The target was the KilA-N domain of the putative KilA-N domain-containing protein R878 from Acanthamoeba polyphaga mimivirus.

Target sequence: NYSKGKFGNFHVVIMKKNGYMNATKLCDNISNKYKNKKFKHWNENKNSKELIEELSNFLKLPKNELIILKKGGTNTEIRGSYAHPVLITHIAYWISPKFAVRIGFCMEEW

Starting minibinder sequence: QNLYASPRNPEAFFDAVLASGDRDKPEDVEFTTEITEDDSEEGPYGVEWASGRVLYFEEEREAFLLFIVLLMERIAPHFDRQARRRAQ

Computed backbone of the complex, before any changes:
């Protein structure tokens, strides 16, 4: 039910059913260099809550279907919160403002 | 110019995810992305973000974030279309 991938030294886990990515693992893989950029911190942010609300309205899905917590099981590699792809993109920009600026210039030239 | 380290493009990863999702017994579908250091002025870690266009970064984690954004861009429309059909 899950796909695992590797990009260099970084790992991703995606729920096959819906394409949601494990945001907990994403943040954990990177946070050592971006000091305390954990999914839990993103999720508690006011701007993030507003984003989730707007996405819920846009897709006509309840908020608890946009972020799905996987607890337990024998495979600890898949534990964590799985977030809708739109949310993952915003998390990536939140993790690294340097990256976000770089991408902003790149996308504008398109 | 050296090859970027990710799989040839996000579509290959996307296809693997879709193929594994059709199996009766779900198994992890694994792929390994090799990042090749390059002498690019902007850094050694490259990700092809458009046909023939590679963006290079100083740090592997930046390239990883671009790869993730591109992957999400390819995956989201597919699964959102399926979700809308099911809900209607």
């Amino acid at each position: 039910n899950y796909s695992k991938g590797k990009f260099g030294n970084f790992h991703v886990v995606i729920m096959k059913k819906n394409g949601y990515m494990n945001a907990t693992k994403l943040c954990d893989n990177i946070s050592n260099k971006y000091k305390n950029k954990k999914f839990k911190h993103w999720n508690e942010n006011k701007n993030s809550k507003e984003l989730i609300e707007e996405l819920s309205n846009f897709l006509k899905l309840p908020k608890n279907e946009l972020i799905i917590l996987k607890k337990g099981g024998t495979n600890t590699e898949i534990r964590g919160s799985y977030a809708h792809p739109v949310l993952i993109t915003h998390i990536a920009y939140w993790i690294s403002p340097k990256f976000a600026v770089r991408i902003g210039f790149c996308m504008e030239e398109w | 110019q050296n090859l970027y380290a990710s799989p040839r493009n996000p579509e290959a990863f996307f296809d693997a995810v879709l193929a594994s999702g059709d199996r009766d017994k779900p198994e992890d579908v694994e792929f390994t992305t090799e990042i090749t250091e390059d002498d690019s002025e902007e850094g050694p870690y490259g990700v092809e973000w458009a046909s023939g266009r590679v963006l290079y970064f100083e740090e592997e984690r930046e390239a990883f974030l671009l790869f993730i954004v591109l992957l999400m861009e390819r995956i989201a429309p597919h699964f959102d279309r399926q979700a809308r059909r099911r809900a209607q």

All structures and outcomes here were predicted by computation, and none was measured in an experiment.

The first design combined T33V, E62L and F79M. In the binder, strand residue T33 lay against target F7, while on the second helix E62 formed a salt bridge with target K98 and F79 covered the target's K16–G19 loop. Placed in the starting sequence, these substitutions left predicted binding about where it was, so the start remained the parent sequence. V33 gained a backbone hydrogen bond to target K6, but L62 lost the salt bridge and M79 touched only target N18, so gains and losses may have cancelled.

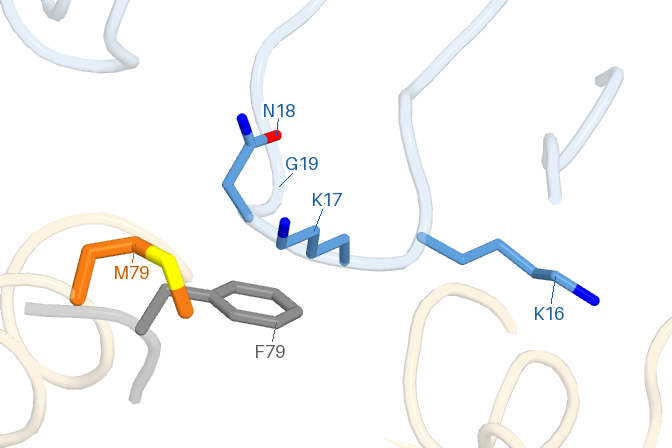
F79M beside target K16–G19, with the old side chain gray, the new one orange and target residues blue. Here and below, any dashes link polar atoms that lie close in one sampled model; the discussion ignores those that don't recur across predictions.

Next came L55Y, at a strand position touching target C106, and E60H, at a helix position contacting target G8, N9 and F10. I read the prediction as a slight loss for binding. Y55 hydrogen-bonded to target W110 and H60 reached target F7, perhaps too little to repay the lost hydrogen bond to target N9.

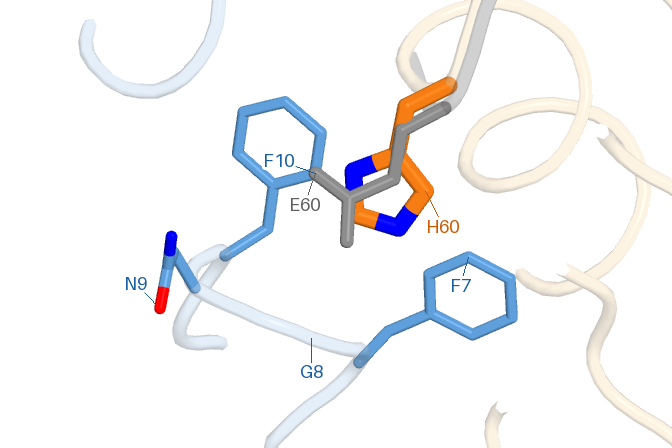
E60H beside target F7, G8, N9 and F10.

L66A, V69L and D80Y all changed the second helix, where L66 and V69 met target F99, V69 also met target T89, and D80 grazed target H84. The combination was predicted to be strongly unfavorable for binding. No reliable complex emerged, so disrupted packing around target F99 was only a possible explanation.

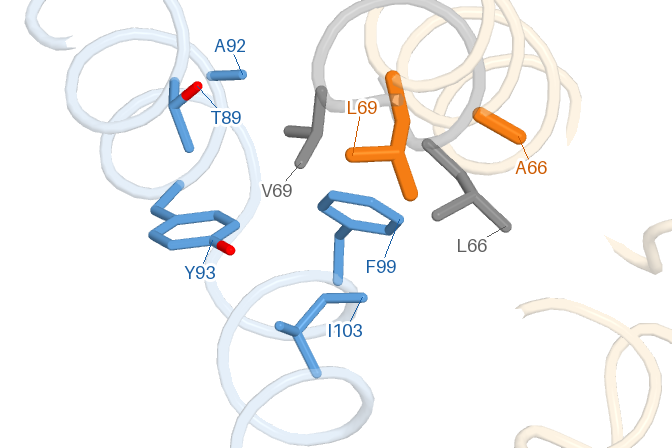
V69L and L66A near target T89, F99 and I103.

Another design carried D28E, Y56E and M72F. Binder D28 had paired with target K4, the Y56 backbone had bonded to target R102, and helix residue M72 had nestled among target M21, P85 and I88. Judged against the parent sequence, the computed effect on binding was a large reduction. The binder could not be placed with confidence, leaving no contacts to interpret.

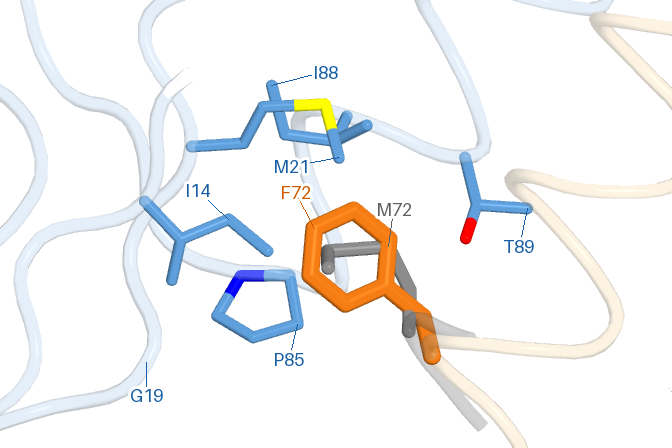
M72F among target M21, P85 and I88.

R61E, F64A and F79M followed. Binder R61 lay against target F10, Y34 and the like-charged K33, F64 sat among target F7, F10, V12, L26 and I30, and F79 covered the target's K16–G19 loop. These substitutions shifted modelled binding unfavorably. A64 hardly reached the target, and because the other two substitutions appeared in neutral designs, an emptied hydrophobic pocket was the likeliest cause.

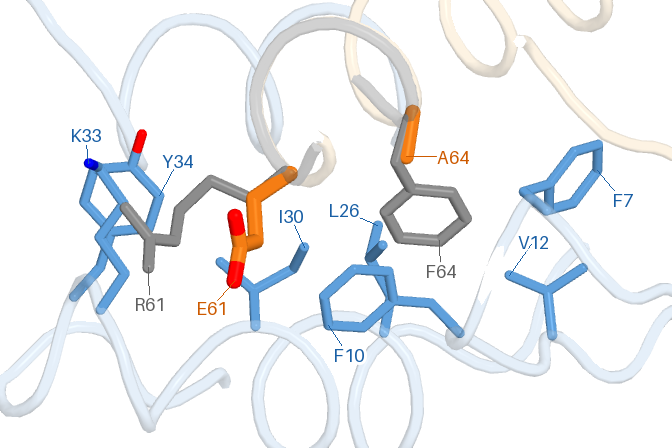
R61E and F64A with target F7, F10, L26, I30 and K33.

R53M, M72F and A76V replaced a binder arginine that brushed target W110 and two helix residues resting on target P85. As I read the prediction, this was a large loss for binding, with no dependable bound structure. Both designs containing M72F had fared badly, suggesting that a rigid ring crowded this site, although neither isolated it.

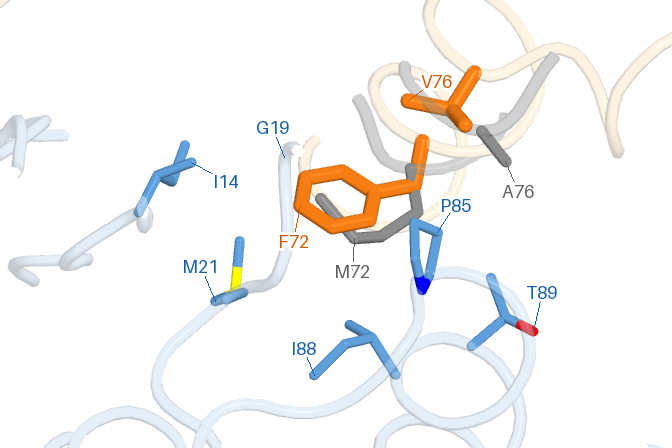
M72F and A76V near target M21, P85 and I88.

P26D, M72A and F79M altered a binder loop proline with no stable partner, the methionine beside target M21, and the ring over the target's K16–G19 loop. The set was predicted to be roughly neutral for binding. D26 hydrogen-bonded to target N1, and A72 still touched target P85 and I88, so a long side chain seemed unnecessary there.

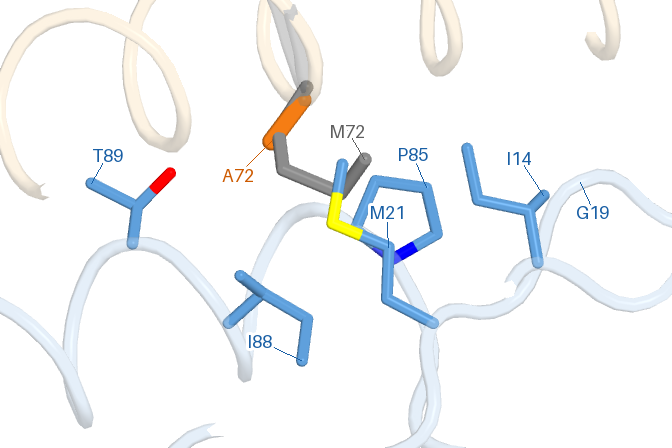
M72A with target M21, P85 and I88.

D28W and V29T changed neighbors that held target K4 through a salt bridge and a backbone hydrogen bond, respectively. Their computed effect on binding was about neutral. W28 spread over target K4, V13, E77 and I78, and T29 added hydrogen bonds to target Y2 and K16, possibly offsetting the lost charge pair.

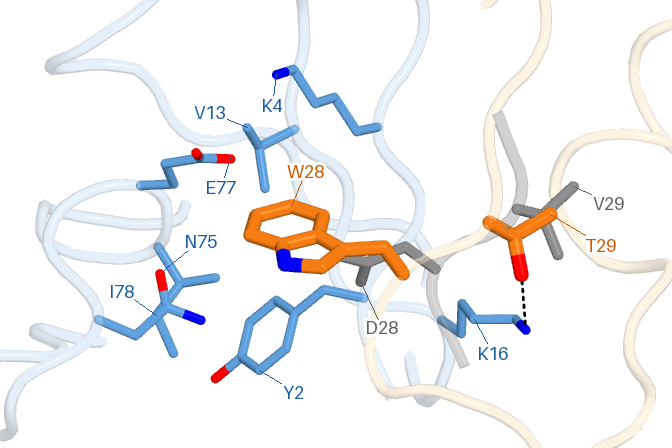
D28W and V29T near target Y2, K4, V13, K16, E77 and I78.

A50P, L55V and R61E changed binder residues touching target W110, C106 and K33, respectively. In the parent sequence, they left expected binding essentially unchanged. P50 largely withdrew from target W110, V55 kept its contact, and E61 added target I30. Removing the like-charge pairing brought no evident net benefit.

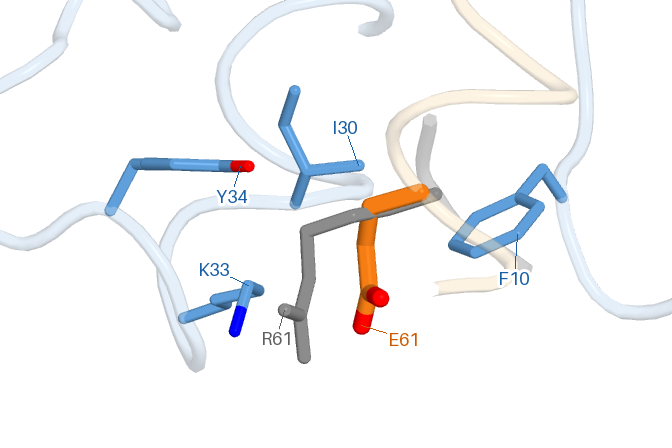
R61E beside target F10, I30, K33 and Y34.

T33V returned with D80E, at binder positions that lay on target F7 and skimmed target H84. I took the prediction as a slight gain for binding, and this design became the parent sequence. V33 again made a backbone hydrogen bond to target K6, and E80 hydrogen-bonded to target H84. Valine's preference for strands or glutamate's longer reach could have helped.

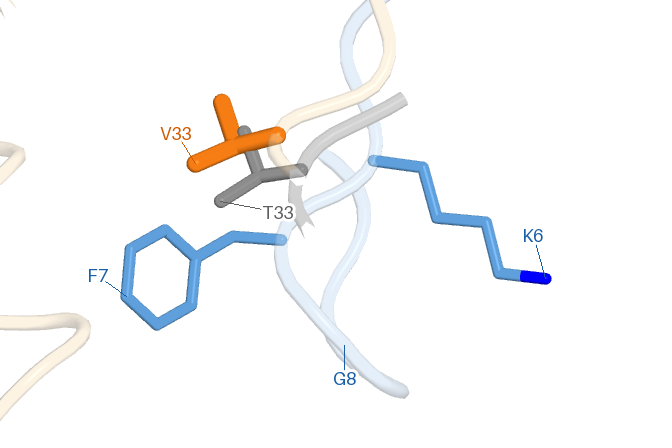
T33V beside target K6, F7 and G8.

P26D and M72A were then paired. In this parent, the P26 backbone bonded to target N1, and M72 contacted target M21, P85 and I88. The pair was approximately neutral for modelled binding. D26 kept the backbone bond and A72 retained only target P85, again suggesting that methionine's extra contacts were dispensable.

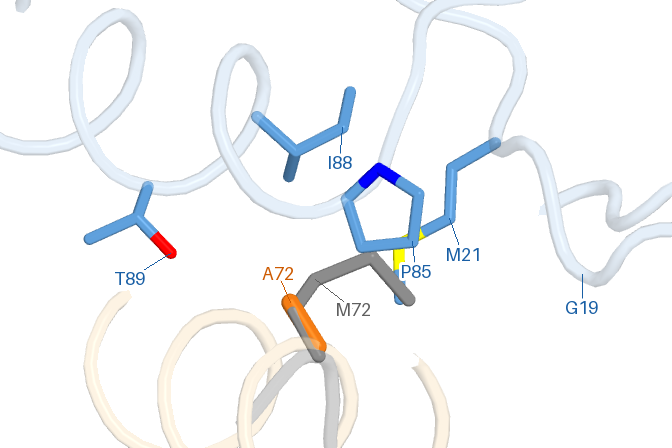
M72A near target M21, P85, I88 and T89.

E60M and R61Y replaced two charged helix residues lying on target F10, with R61 also against target K33 and Y34. Their predicted effect on binding was an improvement, and both were carried forward. M60 touched target F7 and F10, while Y61 added target I30 and hydrogen-bonded to target Y34 and S96. Greater nonpolar coverage plausibly suited this aromatic patch.

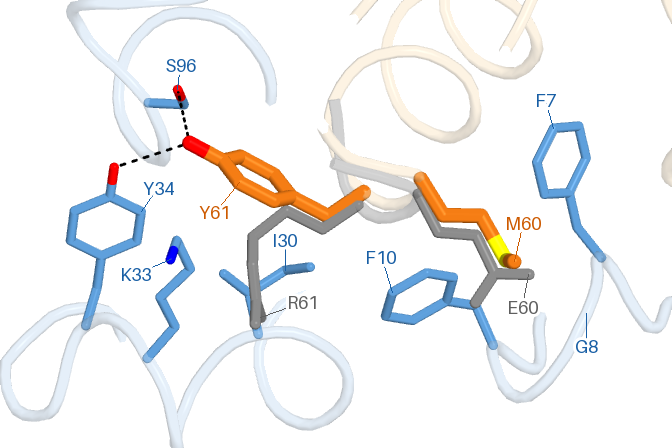
R61Y and E60M with target F7, F10, Y34 and S96.

The next design combined P26D, where proline now only grazed target N1 and K16, with Y61E, replacing the tyrosine bonded to target Y34 and S96. Predicted binding stayed about level, and the parent sequence was retained. E61 lost both hydrogen bonds but still lay against target F10, I30, K33 and Y34. This hinted that those bonds mattered little and that M60 contributed to the earlier gain.

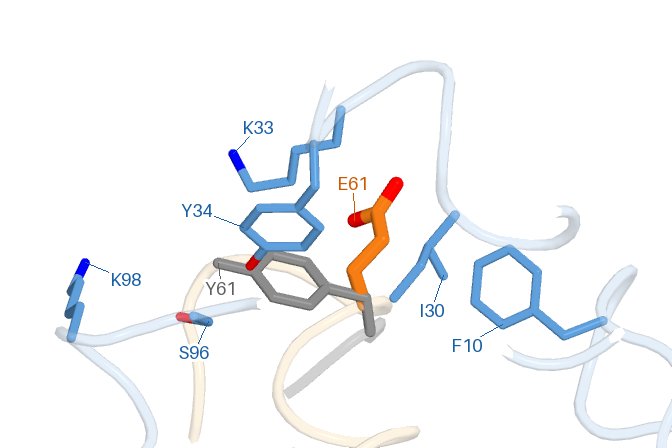
Y61E beside target F10, I30, K33, Y34 and S96.

G21F, W49L and M72A came together. G21, in the binder's first helix, scarcely met target K16, strand residue W49 lay on target C106 and W110, and M72 sat by target M21, P85 and I88. I saw the computed result as a gain for binding, and all three entered the parent sequence. F21 covered target I14 and K16, L49 kept target W110, and A72 kept target P85 and I88. Since earlier M72A designs were neutral, the new ring was a plausible contributor, though never tested alone.

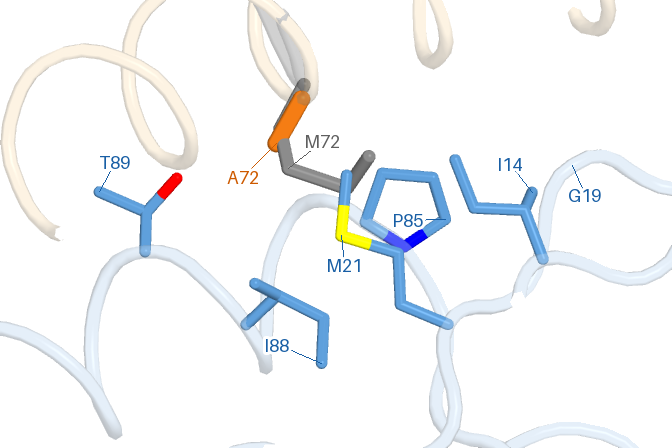
M72A among target I14, M21, P85 and I88.

L55I, F79M and Q82R changed a binder leucine on target C106, a phenylalanine on target K17–G19, and a glutamine without a lasting contact. They were slightly favorable for predicted binding and were kept. I55 preserved its contact, M79 touched target N18, and R82 hydrogen-bonded to the backbone of target K17. That new bond may have helped, but its share could not be separated.

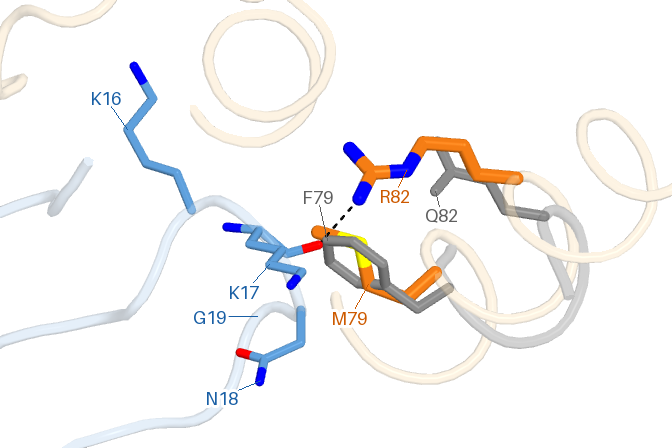
F79M and Q82R beside target K16–G19.

V33D and E73L altered the strand valine on target F7 and a helix glutamate that skirted target T89 and W110. Against the parent sequence, the effect was a reduction in predicted binding. D33 kept valine's contacts and L73 settled on target T89, so these contacts did not explain the loss. A charge beside an aromatic ring may have been costly, as may the loss of binder D28's bonds to target N1, Y2 and K4.

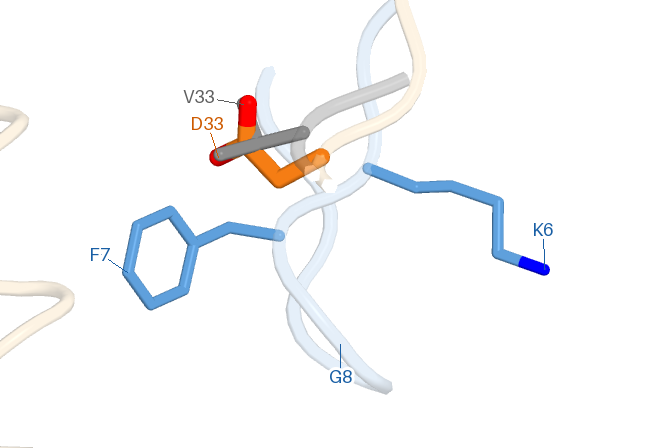
V33D beside target K6, F7 and G8.

V33F, I55V and L70E replaced binder residues resting on target F7, C106 and W110, respectively. Together they shifted computed binding unfavorably. F33 and V55 kept their partners, whereas E70 lost target W110. Putting a charge in place of that hydrophobic contact was a plausible cause, though the bulk of F33 could also have mattered.

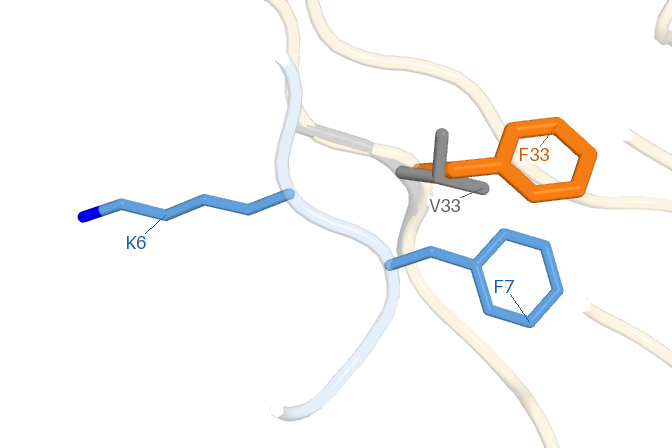
V33F beside target K6 and F7.

The best design carried G21F, T33V, W49L, L55I, E60M, R61Y, M72A, F79M, D80E and Q82R. It was predicted to bind far better than the start, with a confidently modelled interface.

Final sequence: QNLYASPRNPEAFFDAVLASFDRDKPEDVEFTVEITEDDSEEGPYGVELASGRVIYFEEMYEAFLLFIVLLAERIAPHMERRARRRAQ

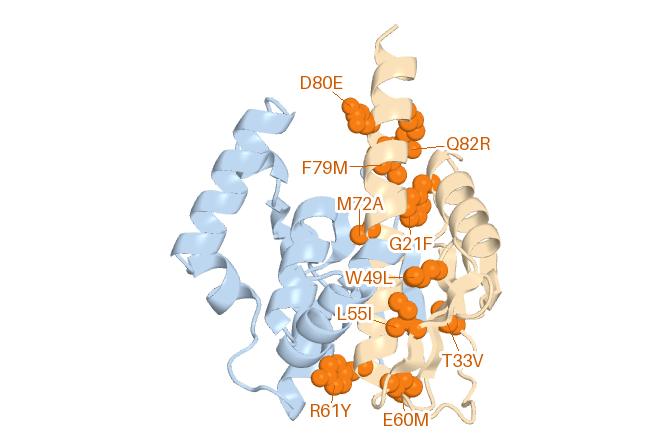
The final complex, with the target pale blue, the binder pale orange and side chains differing from the start shown as orange spheres.

Overall, the predictions favored a hydrophobic face on the binder's second helix, with a large ring at 64 against target F7, F10 and L26, and aliphatic residues at 65, 66 and 69 around target F99. Alongside it, binder residues 29, 31 and 33 paired backbones with the target's Y2–K6 strand. The better designs added phenylalanine at 21, valine at 33, methionine at 60, and polar residues at 80 and 82 that reached target H84 and K17, although each arrived with other substitutions. Binder positions 61 and 79 were more forgiving, and alanine sufficed at 72. With the same caution about combined changes, the predictions argued against shrinking binder residues 64 or 66, a ring at 72, aspartate or phenylalanine at 33, and an acidic residue at 70.